Q: How does a small protein grip a surface where leucines, isoleucines, prolines and a tyrosine lie among positively charged side chains? The target is an archaeal protein containing a methylated-DNA-[protein]-cysteine S-methyltransferase DNA binding domain.

Target sequence: MKHKTQFERDVLVATYRIPKGKLSTYKRIAMKIGRPKAYRAVANALHKNPLWPIIPCHRVVSSDGSFSGPKKGANARRNSLEKEGIPIIDGKAKITSQTLF

Starting minibinder, 80 residues: SDMELLKGMSKAEQRKLVRAFMRAIDEEDKKGDVNAMAAKLKEVVLEYGSPLQKRKIKKLEDPLEIMSLVARIMKAAAAQ

In silico complex, binder last:
Amino acid sequence: MKHKTQFERDVLVATYRIPKGKLSTYKRIAMKIGRPKAYRAVANALHKNPLWPIIPCHRVVSSDGSFSGPKKGANARRNSLEKEGIPIIDGKAKITSQTLF
Amino acid sequence: SDMELLKGMSKAEQRKLVRAFMRAIDEEDKKGDVNAMAAKLKEVVLEYGSPLQKRKIKKLEDPLEIMSLVARIMKAAAAQ
């Protein structure tokens, strides 16, 4: 494995902790790791380090519920999240207080 | 190339290994413990993996490195 920065490691570990049936956002991951302004960097770290399905990156979405990145990967993540019980409405994950991690 | 990780494995052996990984991921996902997940995935490789995969995983202690190797194996198997 290539050397990962501590930031990248913190992102991956925080993402792993999201339980099946829940989701989070890049912004919330950034807040959880103590770097609240770094949400674009969180997205980059997850897209650069594709440890799916072990690290459940499909459980992290944009704040509006959209799935970022190229269409094929975004569709695969959307499908995986939907199979775990998160409603998909107009192509976006429905974020509720009960599912937000 | 990550295809080297599959060298000497039949398609049937690859499918058996991948199924074992998927069972482990599903079981350990409930626990949320990165170390427990990595330990379980290492056990799967040591039981079902190729000699090369076993040699590589035995050298790894970092849970993220163990997960990375397993993810590479699964991706290579899916690409066939």

A: It has to cover the nonpolar groups without burying polar ones that lack a partner. All the structures and outcomes here come from computation, and none has been checked by experiment.

Q: The first design is D29L/D33S/L64D/E65S. Binder Asp29 forms a salt bridge with target Arg59, and Leu64 rests on target Arg9 and Leu12. Asp33 and Glu65 graze target Tyr16 and Met1, respectively. What happens?

A: It ranks far lower, with no reliable pose. Losing the salt bridge or putting a charge against target Leu12 could hurt, but the mutations cannot be separated here.

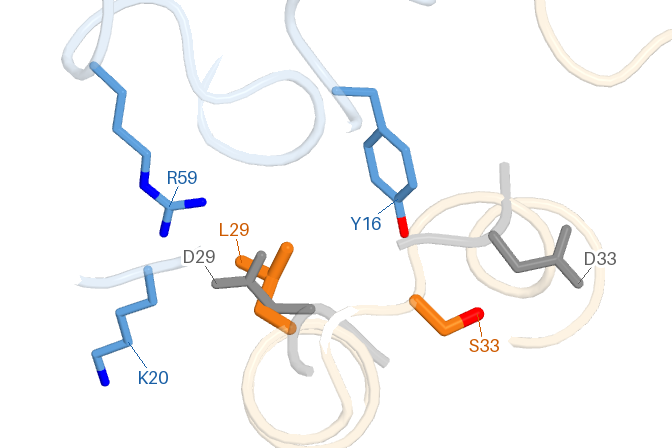
D29L/D33S overlaid on the parent's pose near target Tyr16, Lys20 and Arg59, with old side chains gray, new ones orange and target residues blue. Dashes in these pictures mark polar contacts in a single prediction; the discussion ignores those that don't recur across predictions.

Q: What about M37L, in helix 3, where methionine lies against target Tyr16?

A: The modelled interaction is essentially unchanged, so the parent stays. Leucine meets the same ring, apparently an even exchange of nonpolar side chains.

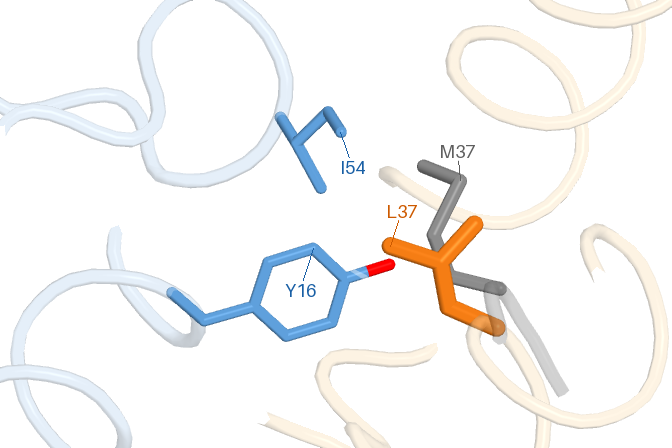
M37L beside target Tyr16 and Ile54.

Q: And D33L alone? This loop aspartate only brushes target Tyr16.

A: The modelled interface deteriorates sharply, leaving no dependable pose. So faint a contact does not explain that. Aspartate may support the loop's shape, which could also bear on the earlier design containing D33S.

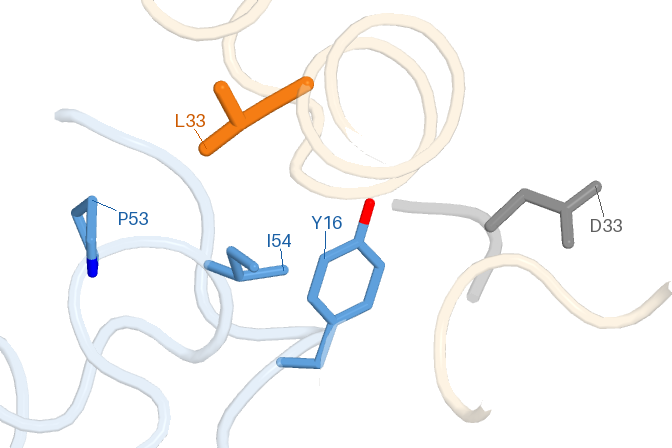
D33L overlaid on the parent's pose, with target Tyr16, Pro53 and Ile54.

Q: L64F replaces the helix 5 leucine that touches target Arg9 and Leu12. How does it fare?

A: It is predicted to bind more tightly and becomes the parent. Phe64 keeps those neighbors and reaches target Lys4 and Val13, while binder Met37 picks up target Ile54. The broader ring probably covers more nonpolar surface, including the carbon stems of lysine and arginine.

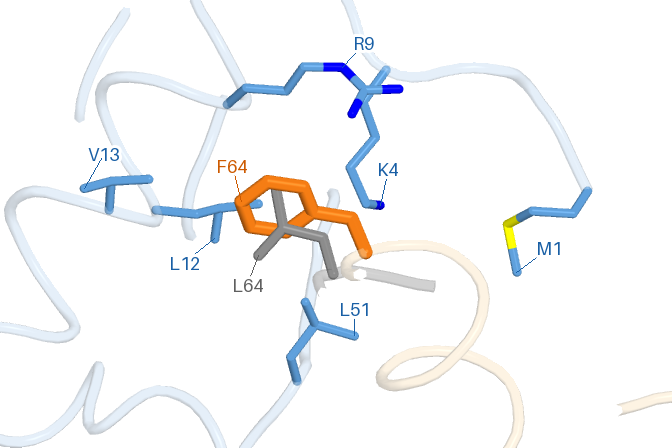
L64F among target Lys4, Arg9, Leu12 and Val13.

Q: E4A/K16R/E61D/F64L returns that ring to leucine and changes three residues with no lasting target contact. What follows?

A: The modelled interaction gets weaker. Leu64 holds only target Arg9 and Leu12, giving up Lys4 and Val13. Since this reverses the single mutation just discussed, the missing ring is the likely cause.

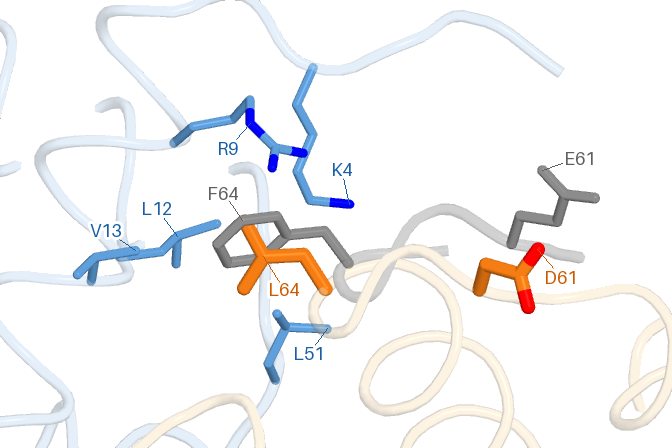
F64L/E61D with target Lys4, Arg9, Leu12 and Val13.

Q: Next is D29N/M37Q/E65D/S68E. In this parent, Met37 lies on target Tyr16 and Ile54. The others merely skim the target: Asp29 at Tyr16 and Arg59, Glu65 at His3, and Ser68 at Leu51. What is predicted?

A: The modelled interface improves, and all four mutations carry forward. Asn29 makes hydrogen bonds involving the backbone at target Tyr16, and Gln37 hydrogen-bonds to that tyrosine while preserving methionine's packing. Asp65 meets target Met1, Glu68 meets Met1 and Leu51, and binder Phe64 also reaches Leu51. Both the polar pairing and the added packing plausibly help, though no mutation can be credited alone.

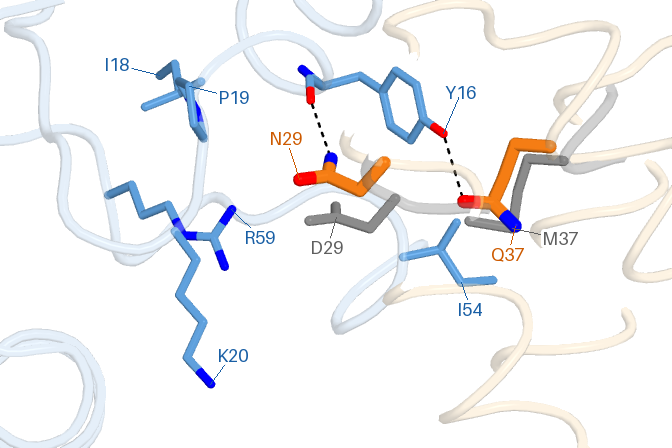
D29N/M37Q near target Tyr16, Ile54 and Arg59.

Q: Consider E28Y/N29W/V70F/A71Q. Glu28 and Asn29 hydrogen-bond with target Tyr16, Val70 touches target Ile54, and Ala71 touches target Leu51. Where does it rank?

A: Far lower. Trp29 lies against target Tyr16 and Pro19, and Gln71 bonds to the backbone of target Pro50 and Trp52. However, Gln37 loses target Ile54 and Met74 loses target Pro53. The larger side chains may gain their contacts by disturbing the surrounding fit.

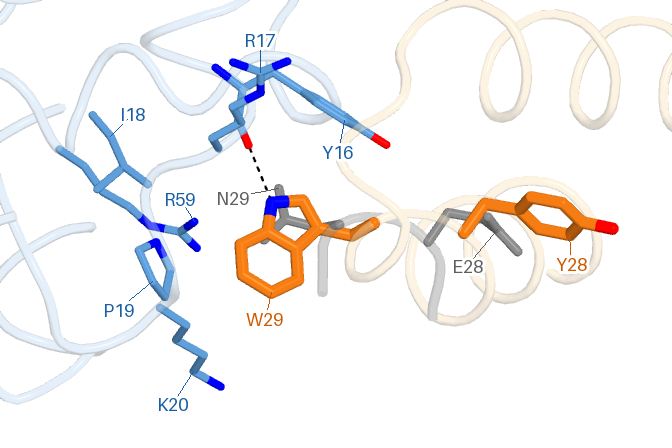
N29W/E28Y near target Tyr16, Arg17 and Pro19.

Q: How about I25M/G32I/V34F/A71W? On the target, Ile25 contacts Ile54, Gly32 skims Tyr16 and Arg17, Val34 covers Val13 and Tyr16, and Ala71 meets Leu51.

A: This set is expected to reduce affinity greatly. Phe34 adds target Ile55, and Trp71 sits on target Pro53 and Ile54 instead of Leu51, but binder Glu28 and Asn29 lose their hydrogen bonds to Tyr16. Added bulk perhaps shifts helix 2 out of position.

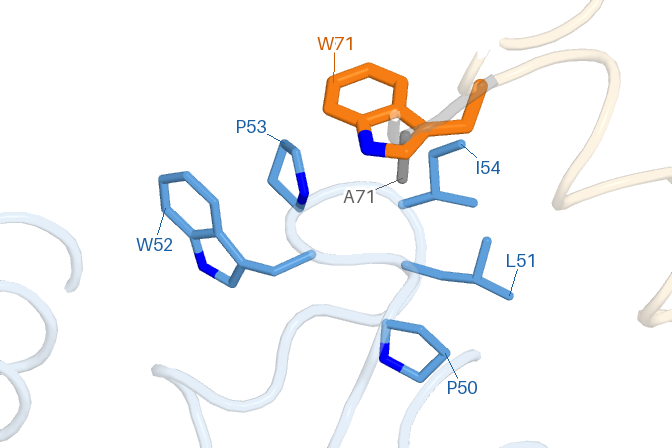
A71W beside target Leu51, Pro53 and Ile54.

Q: I25D changes only the helix 2 isoleucine resting on target Ile54. What does that do?

A: The design is predicted to bind more weakly. Asp25 hardly reaches target Pro53 and Ile54, and Asn29 and Gln37 lose their hydrogen bonds to target Tyr16, although binder Lys75 gains one to the backbone of target Pro50. A carboxylate, costly to strip of water, probably suits this nonpolar spot poorly.

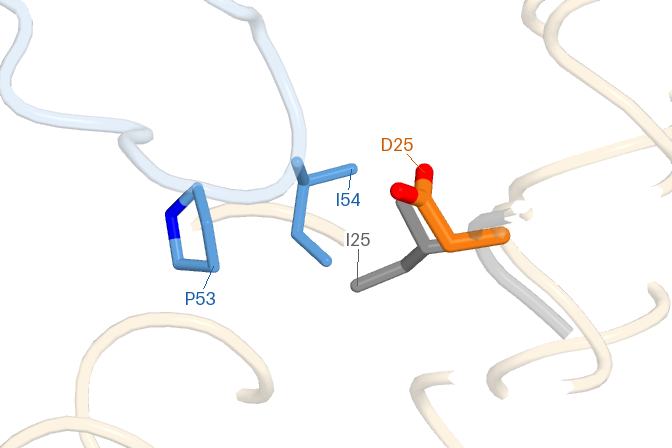
I25D with target Pro53 and Ile54.

Q: And L69S, at a helix 5 leucine that grazes target Met1?

A: The ranking holds level, and the parent is kept. Ser69 has no persistent target contact, suggesting that the original touch contributes little.

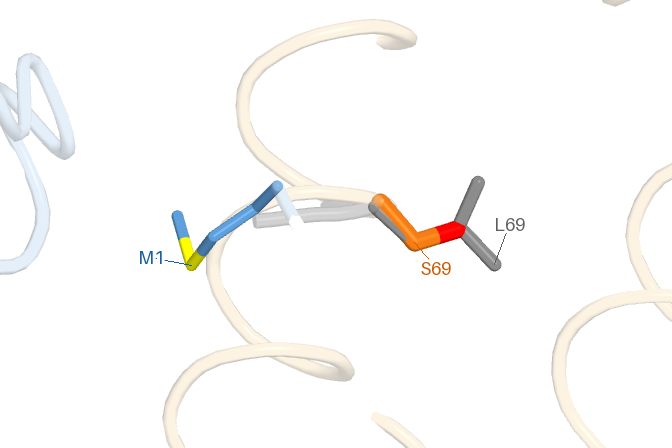
L69S near target Met1.

Q: What comes of L60K/F64V/D65A/M67V? Leu60 brushes target Met1 and Asp65 rests against it. Phe64 covers target Lys4, Arg9, Leu12 and Leu51, while Met67 covers target Ile54 and Ile55.

A: The modelled interaction gets much weaker, and no trustworthy pose emerges. Short valines at 64 and 67 probably remove packing, and valine also favors helices less, but individual effects remain unresolved.

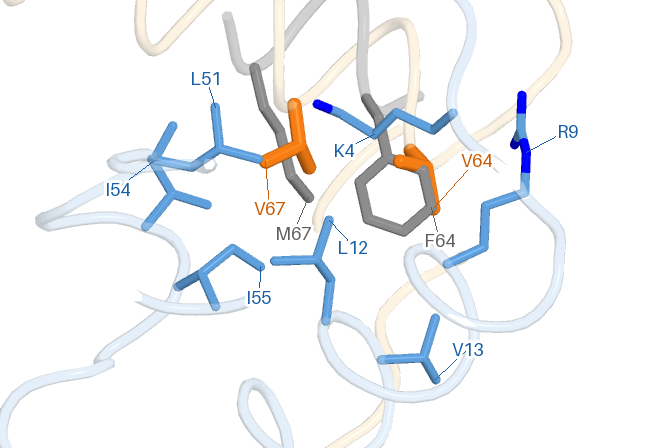
F64V/M67V with target Arg9, Leu12, Leu51, Ile54 and Ile55.

Q: E28H alters a helix 2 residue with a backbone hydrogen bond to target Tyr16. Does the prediction move?

A: Hardly, so Glu28 stays. His28 makes the same bond, as one might expect when the interaction uses main-chain atoms.

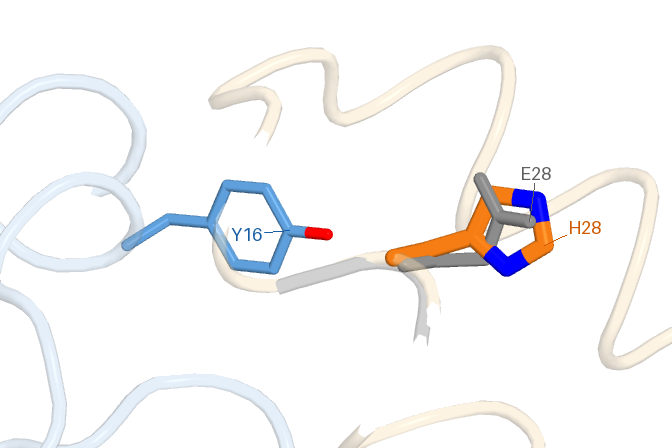
E28H beside target Tyr16.

Q: Take G32R/V34M/D65H/E68D. Gly32 skims target Tyr16 and Arg17, and Val34 sits on target Val13 and Tyr16. Asp65 and Glu68 touch target Met1, with Glu68 also on Leu51. What is the result?

A: Predicted affinity is about the same, and nothing carries forward. Arg32 settles against target Arg17 and Pro19, Met34 and Asp68 retain their positions' partners, and His65 loosens from Met1. Binder Phe64 trades target Lys4 for Met1, and Asn29 loses some of its bonding to Tyr16. Gains and losses may cancel.

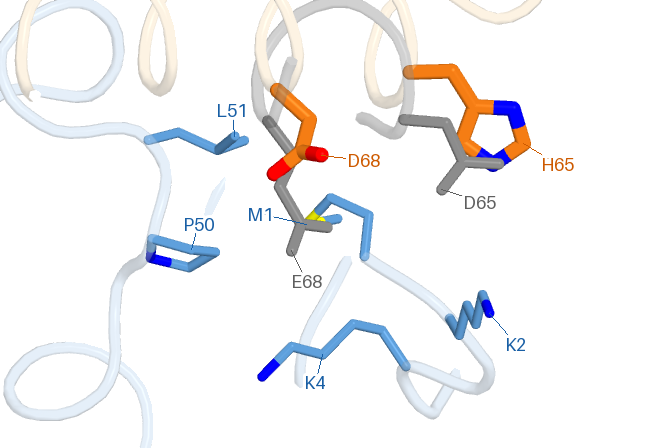
E68D/D65H near target Met1, Lys2 and Leu51.

Q: What about G32V/L60M/F64G/E68M? Gly32 lightly touches target Tyr16 and Arg17, as Leu60 does target Met1. Phe64 spans target Lys4, Arg9, Leu12 and Leu51, and Glu68 lies on Met1 and Leu51.

A: The modelled interface deteriorates severely, and the binder cannot be placed with any certainty. Glycine removes the ring and tends to destabilize helices, making F64G the main suspect, though it is not isolated.

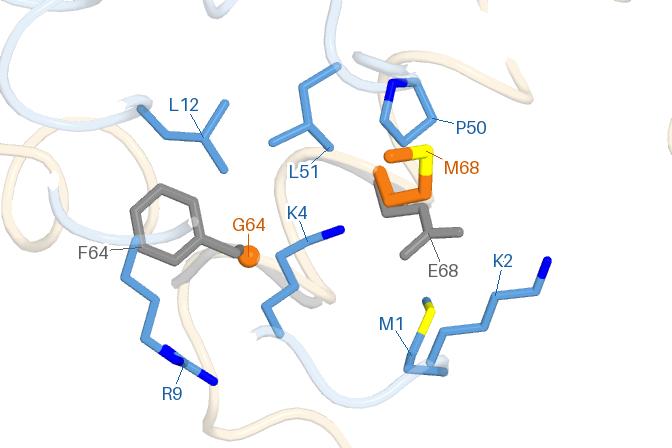
F64G/E68M overlaid on the parent's pose, with target Met1, Arg9, Leu12 and Leu51.

Q: Q53M changes a glutamine in binder helix 4 with no stable target contact. How does it compare?

A: It ranks alongside the parent and is not adopted. Methionine finds no regular partner on the target either.

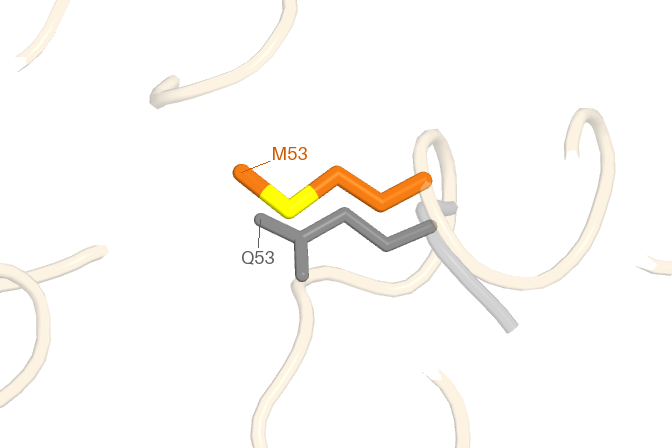
Q53M, with no target residue near enough to draw.

Q: D62R reverses the charge of a loop aspartate that forms a salt bridge with target Arg9. What happens?

A: The modelled interaction stays about as strong, and the parent remains. Arg62 just grazes target Lys2. Binder Phe64 exchanges target Lys4 for Met1, Asp65 loses Met1, and Met67 loses target Ile55. The contacts do not readily explain this tolerance, though a salt bridge competing with water may be worth little.

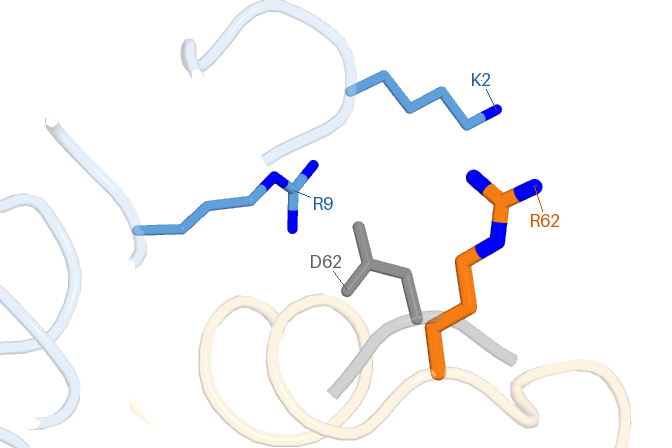
D62R with target Lys2 and Arg9.

Q: And M74A, where the helix 5 methionine leans on target Pro53?

A: It is expected to reduce affinity. Ala74 makes no sustained target contact, and binder Met22 now touches Pro53, apparently without making up the loss. Methionine's reach seems useful here.

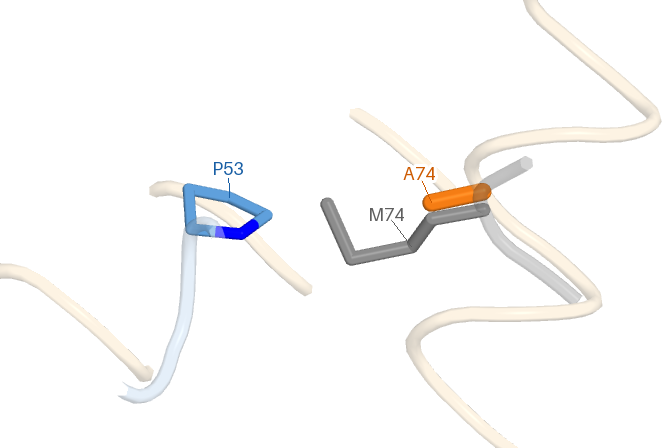
M74A beside target Pro53.

Q: E4D/K16R/D26E/A38G changes residues that have no consistent target contact in this parent. Where does it land?

A: Roughly level with the parent, which stays. Only Glu26 approaches the target, brushing Lys20, probably too lightly to matter.

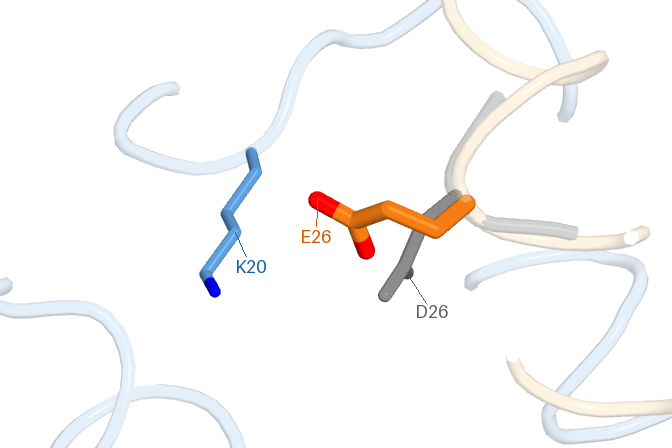
D26E near target Lys20.

Q: Which design is best overall?

A: The one carrying D29N/M37Q/L64F/E65D/S68E. It ranks far higher than the start, and its interface is predicted with confidence.

Its sequence: SDMELLKGMSKAEQRKLVRAFMRAIDEENKKGDVNAQAAKLKEVVLEYGSPLQKRKIKKLEDPFDIMELVARIMKAAAAQ

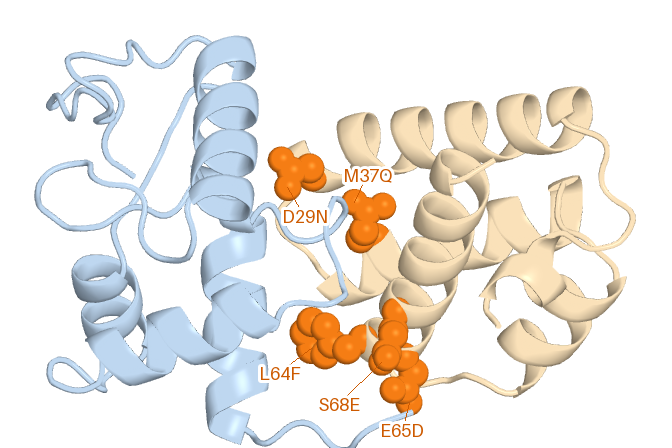
The whole final complex, with the target pale blue, the binder pale orange and side chains that differ from the start as orange spheres.

Q: What does this target want from a binder?

A: The predictions favor a large aromatic side chain at binder position 64, against target Lys4, Arg9, Leu12 and Leu51. Phenylalanine outranks leucine there. They also favor nonpolar cover for the target loop from Leu51 to Ile55, supplied by binder Ile25, Leu41, Met67, Val70, Ala71 and the long Met74.

Around target Tyr16, the favored arrangement combines Val34 packing with hydrogen bonds from Asn29, Gln37 and the backbone at 28. Asn29 and Gln37 are supported only as a group with Asp65 and Glu68, which lie against target Met1.

The predictions argue against aspartate at binder position 25, shrinking 64 or 74, replacing Asp33, or crowding several bulky residues into the interface together. They tolerate the substitutions tried singly at 28, 53, 62 and 69, making those positions reasonable places to vary.